# Mutating a minibinder against a Marivita acetyltransferase

The target is [ribosomal protein bS18]-alanine N-acetyltransferase from Marivita.

Target sequence: MTPDKMAALMDRAYVEMRPWSAKDIADTLTARHCQALCHAHGFLIVQMVAGEGEILALATDPDAQRQGVASSLVSELIRIATGHNVSRLLLEVASQNQPARAFYASKGFAQVGLRRGYYTLRDGTKDDAVLLSLAIAQGQGGPAPVSQGSDTKSG

Starting binder: SPLEFDVDYSQVKTPEQYARIRELIRAVKRAVKRDDEEAVVAAFRKLKRFAKANGITFTTRTDGLPIPMRKLVNMLNPMDPDNQDD

Folding the sequences together gives this model.
Amino acid sequence: MTPDKMAALMDRAYVEMRPWSAKDIADTLTARHCQALCHAHGFLIVQMVAGEGEILALATDPDAQRQGVASSLVSELIRIATGHNVSRLLLEVASQNQPARAFYASKGFAQVGLRRGYYTLRDGTKDDAVLLSLAIAQGQGGPAPVSQGSDTKSG
Amino acid sequence: SPLEFDVDYSQVKTPEQYARIRELIRAVKRAVKRDDEEAVVAAFRKLKRFAKANGITFTTRTDGLPIPMRKLVNMLNPMDPDNQDD
Repeated sequence: MTPDKMAALMDRAYVEMRPWSAKDIADTLTARHCQALCHAHGFLIVQMVAGEGEILALATDPDAQRQGVASSLVSELIRIATGHNVSRLLLEVASQNQPARAFYASKGFAQVGLRRGYYTLRDGTKDDAVLLSLAIAQGQGGPAPVSQGSDTKSG
Repeated sequence: SPLEFDVDYSQVKTPEQYARIRELIRAVKRAVKRDDEEAVVAAFRKLKRFAKANGITFTTRTDGLPIPMRKLVNMLNPMDPDNQDD
């Protein structure tokens, strides 16, 4: 999936949030510790540095939401993180984005922080960023990601 | 500068504290300028430990950073001290 296609997908998928430009996506993917996981109907960008992984972006085609694309991408990331000595996954999500928060909670992510007024939404209003975390088991054959790929998901 | 620090200097009680926090901030900024993510993590963690040990608070402005570095610095500077993990 090209940065132009990622930007277009993000623009369709992000209702309230500002999508990234194709330039920002391209520049991010040239960074040393950044990589994309791609699906036919979605993508995820992760940065893995100093034993931690941060999900920088996750976007799925709104026309394919019931296909478990987001669950498949997160499950693949957890598998990769386990193999790379990553001890936890982190992400930031808008406080009012309840569908995304419910999705990540269903994957075992828990809130570990809050950034007040962090996001400027498409309509120009502010929202808080919720920092979410998931612990990753290391070197012991840690638990497989819980797959919910057939369930209907919001976000 | 694409990375700025806003330190509450009313909490800086000695010239030695002032000199040290400025040195630690410069180390973070140099690591960011080199685009050296591992060095950013190490330098930022030293800054945070020193600030916490001495009751010094600060915030960061990261809007001028590329997205990966912005996200990294923001992850290292938690907004709620009660939720910080080392």

Every structure and effect on binding described here comes from computation, not experiment.

## N77->D

The first mutant, N77->D in the binder's third helix, is predicted to bind worse than the starting design. N77 makes a backbone hydrogen bond with the target's R115. An acid beside an arginine looks reasonable, but the model cannot place this mutant reliably, leaving no new contacts to explain the loss. N77 stays.

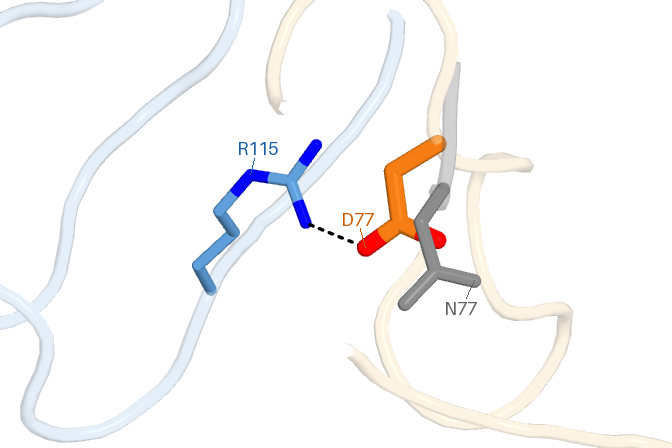
N77->D beside the target's R115, with the old side chain in gray, the new one in orange and target residues in blue. The close-ups each come from a single predicted structure, whose polar contacts are dashed; the text counts only contacts that most of the models share.

## N83->E

In the loop at the binder's tail, N83->E leaves predicted binding about the same. N83 has no lasting contact with the target, and the longer glutamate only grazes the target's L114 and R116, apparently too lightly to matter. The mutation is not kept.

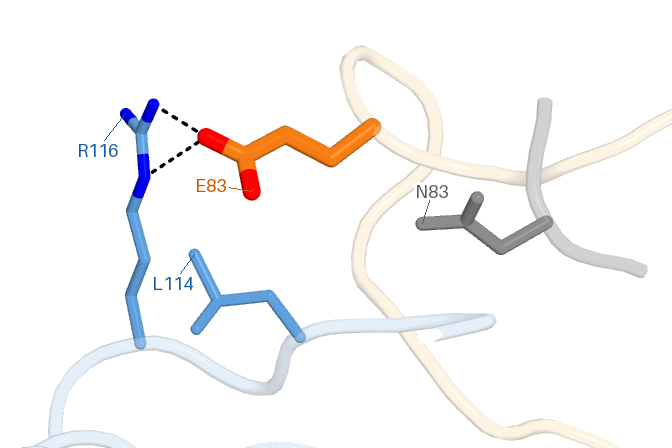
N83->E near the target's L114 and R116, with the old binder overlaid on the new pose.

## P78->M

P78->M, in the third helix, brings a large predicted gain. The proline makes no consistent contact, whereas methionine lies against the target's E92, L114, R115, A129 and L131. Next door, the binder's M79 picks up the target's L90 and L131, although the binder's N77 loses its backbone hydrogen bond to R115.

A long, flexible, nonpolar side chain probably suits this leucine-rich patch by covering surface that proline cannot reach. Removing the proline ring may also let the backbone settle differently. This mutant becomes the best design so far.

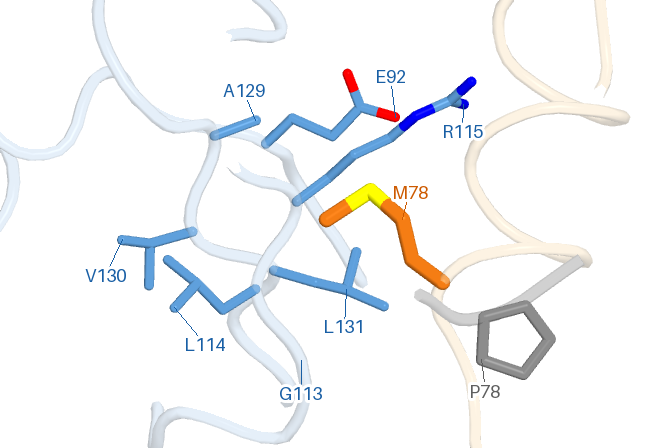
P78->M among the target's E92, L114, R115, A129 and L131.

## I67->F

With I67->F, earlier in the same helix, the design is predicted to bind far worse. Isoleucine rests against the target's W20 and D24, while the phenylalanine mutant has no trustworthy modelled position. Both side chains are hydrophobic, so the ring's size or shape may be the trouble, though there are no contacts to confirm it. I67 is retained.

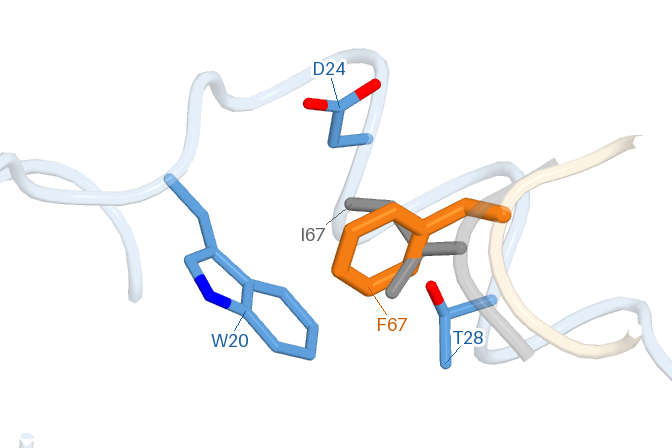
I67->F with the target's W20, D24 and T28.

## E37->L

By the model, E37->L in the second helix makes the design more likely to bind. The glutamate forms a salt bridge with the target's R32 and leans on its H33 and V49. Leucine gives up the salt bridge, keeps the other contacts and adds the target's Q47.

Partly burying a charge beside a valine may cost more than the salt bridge repays. L37 joins M78 in the best design so far.

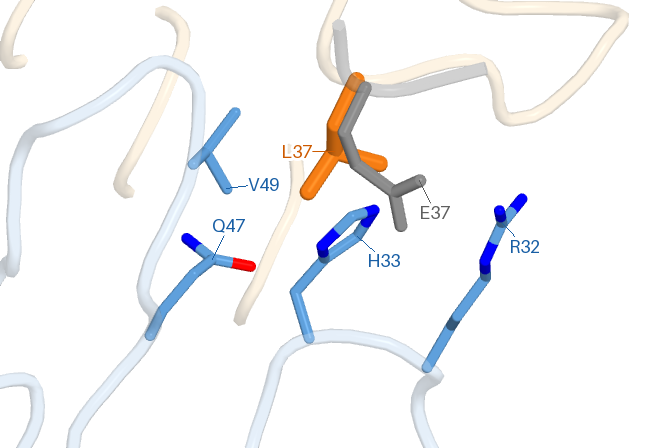
E37->L beside the target's R32, H33, Q47 and V49.

## L37->A

Trimming the same side chain with L37->A makes little difference to predicted binding. Alanine still touches the target's V49 but no longer reaches H33 or Q47. This suggests that leucine's advantage over glutamate comes mostly from removing the acid, with its extra packing adding little. L37 stays.

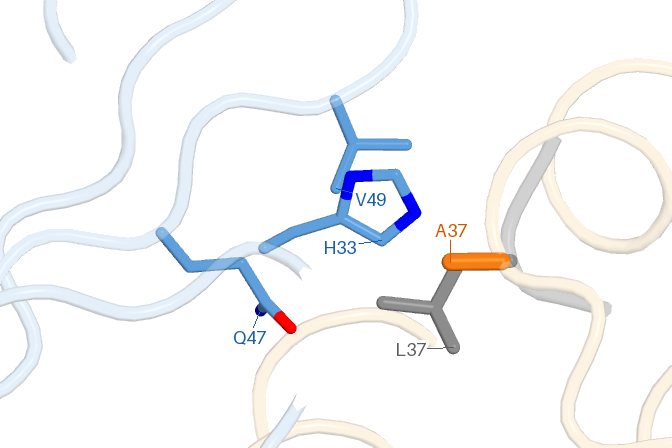
L37->A with the target's H33, Q47 and V49.

## L72->F

L72->F, in the third helix, is a predicted loss. Leucine only brushes the target's Q47 and E54, while phenylalanine presses against its V49. Elsewhere, the binder's K71 gains contact with the target's W20, and the binder's V41 parts from the target's A50. The larger ring may nudge the binder into a poorer overall fit, and it is not carried forward.

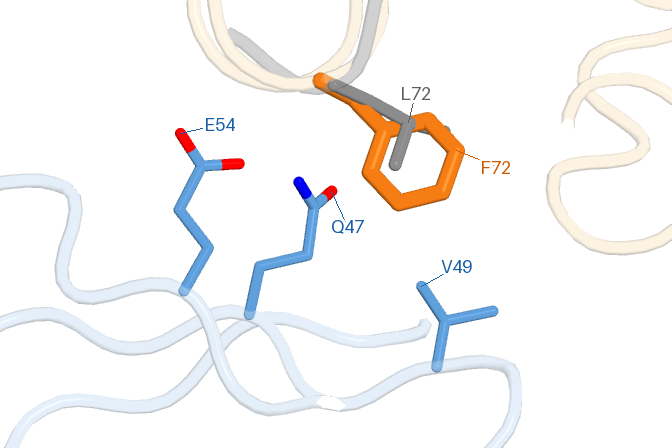
L72->F near the target's Q47, V49 and E54.

## L37->F

Back in the second helix, the L37->F mutant is predicted to bind about as well as the best design so far. The ring keeps leucine's contacts with the target's H33 and V49 and drops Q47. Small, medium and large nonpolar residues fare alike here, which supports the idea that shedding the charge is what counts. Leucine remains.

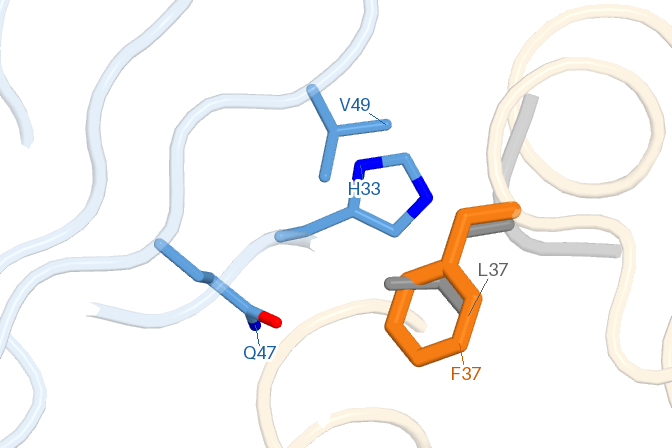
L37->F beside the target's H33, Q47 and V49.

## V41->M

One turn along that helix, V41->M produces no clear predicted change. Valine sits against the target's A50, and methionine extends to V49 and E52 as well. The binder's K71 and N74 also gain contacts with the target's E92.

In exchange, the binder's E38 loses its packing and hydrogen bond with A50, and N74 loses its hydrogen bond to the target's Y118. The gains and losses seem to cancel, and V41 is kept.

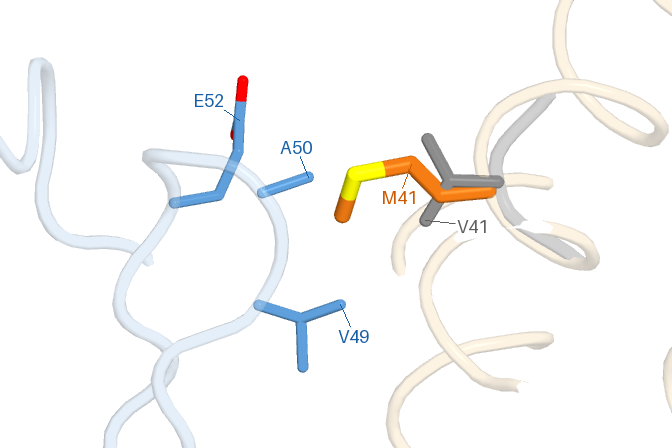
V41->M with the target's V49, A50 and E52.

## N77->D, with L37 and M78 in place

On the best design so far, N77->D in the third helix is predicted to be neutral. The asparagine now only skims the target's R115, and aspartate turns that into a salt bridge, perhaps earning no more than it costs to draw the charges away from water.

The same mutation is a predicted loss in the starting design, so its effect appears to depend on the surrounding sequence. It is again left out.

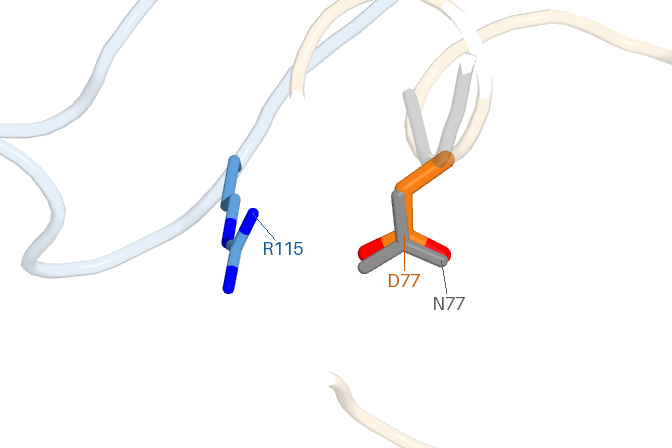
N77->D next to the target's R115.

## Q84->F

The tail mutation Q84->F is predicted to improve binding. The contacts do not explain why: glutamine and phenylalanine both make only glancing contact with the target's R88. The other change puts the binder's D85 near the target's E52, a pairing of negative charges that would not normally help. F84 is carried forward with L37 and M78.

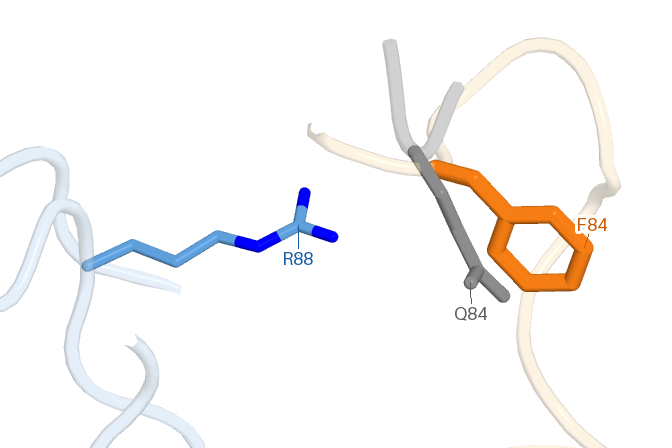
Q84->F near the target's R88.

## D85->P

At the next tail position, D85->P leaves the design about as likely to bind, by the model. Aspartate donates no packing of note, but it hydrogen-bonds to the target's S87 while sitting near the like-charged E52. Proline has neither interaction and lightly touches the target's E52 and R88. Relief from repulsion may offset the lost bond. D85 stays.

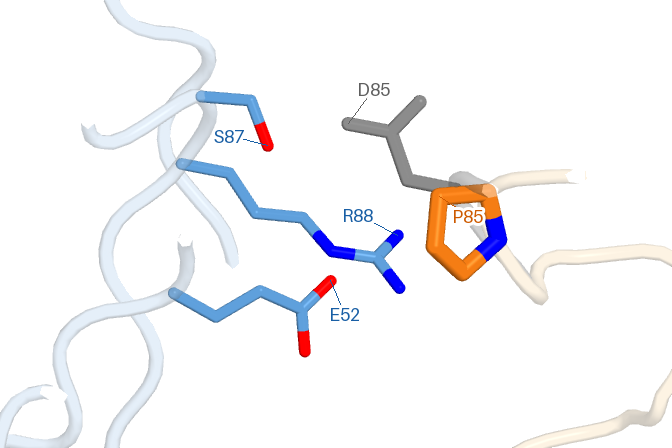
D85->P with the target's E52, S87 and R88.

## N74->D

Predicted binding holds steady with N74->D in the third helix. Asparagine hydrogen-bonds to the target's R115 and Y118 and rests against the tyrosine. Aspartate preserves the Y118 contacts and forms a salt bridge with R115.

Meanwhile, the binder's M78 trades the target's L114 and V130 for Y118, which may cancel any benefit from the charge pair. N74 is retained.

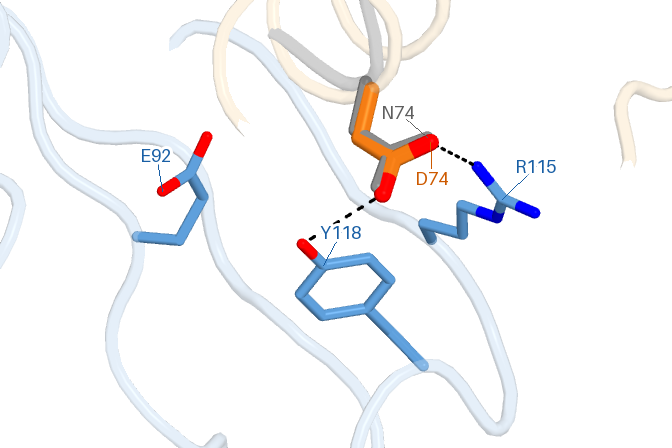
N74->D among the target's E92, R115 and Y118.

## D85->S

The tail mutant D85->S is predicted to bind worse. Serine gives up aspartate's hydrogen bond to the target's S87 and engages the target's E52 through packing and hydrogen bonds, including one from the backbone.

However, the binder's R45 loses its salt bridge with E52, even as it escapes the like charge of the target's R88. The binder's M78 also loses the target's V130. The new local bonds may come at the expense of more useful contacts, and the mutation is dropped.

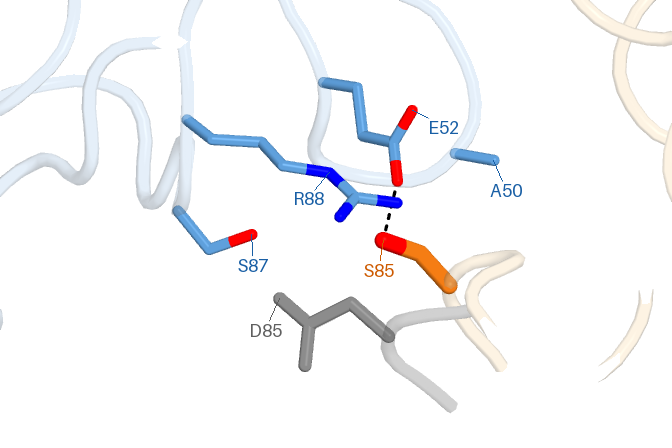
D85->S beside the target's A50, E52, S87 and R88.

## I67->P

I67->P, in the third helix, gives a predicted loss. Proline meets the same target residues as isoleucine, W20 and D24, so the contacts alone do not account for it. Its compact ring may fill the space less well or constrain the helix. I67 stays.

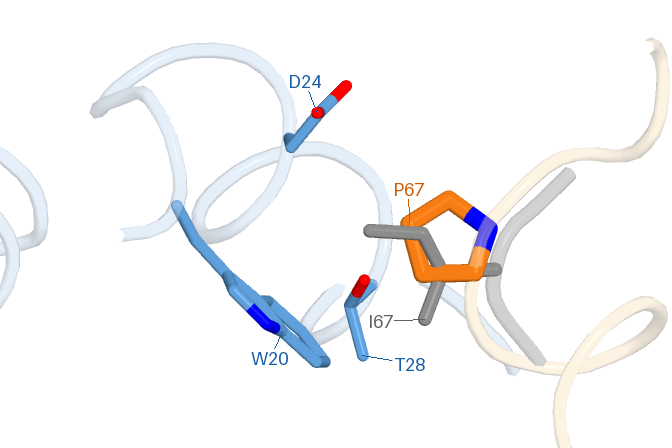
I67->P with the target's W20, D24 and T28.

## E37->L/P78->M/Q84->F

The best design overall carries E37->L/P78->M/Q84->F. It is predicted to bind far better than the starting design, and its interface is modelled with confidence.

Final binder: SPLEFDVDYSQVKTPEQYARIRELIRAVKRAVKRDDLEAVVAAFRKLKRFAKANGITFTTRTDGLPIPMRKLVNMLNMMDPDNFDD

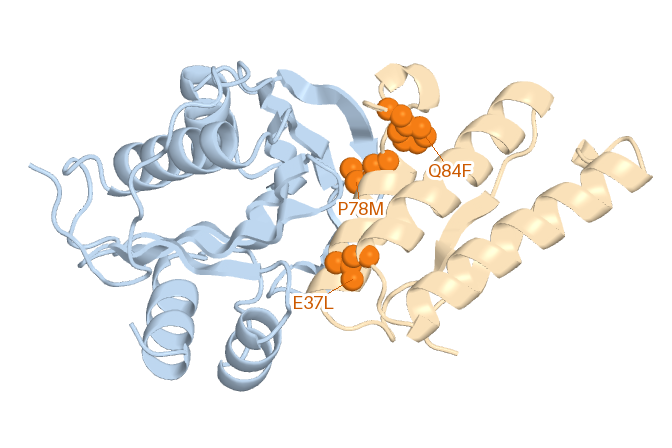
The whole final complex, with the target in pale blue, the binder in pale orange and the side chains that differ from the start as orange spheres.

## What this target wants from a binder

The predictions favor nonpolar packing from the binder's third helix and the loop after it. Methionine at 78 gives the largest predicted gain, and together with M75 and M79 it covers the target surface around L90, L114 and L131. Earlier in the helix, isoleucine at 67 is favored against the target's W20 over both phenylalanine and proline. The binder's P68 and K71 add packing, and position 74 accepts asparagine or aspartate as a polar partner for the target's R115 and Y118.

On the second helix, the predictions favor a nonpolar residue at 37 beside the target's V49, with size mattering little. Valine suffices at 41, and the salt bridge from R45 to the target's E52 looks worth preserving. In the tail, phenylalanine is preferred to glutamine at 84, for unclear reasons.

The predictions also argue against glutamate at 37, phenylalanine at 72, proline at 78 and serine at 85. Extra salt bridges to the target's R115 bring no predicted gain, and any new contact has to be weighed against those it displaces.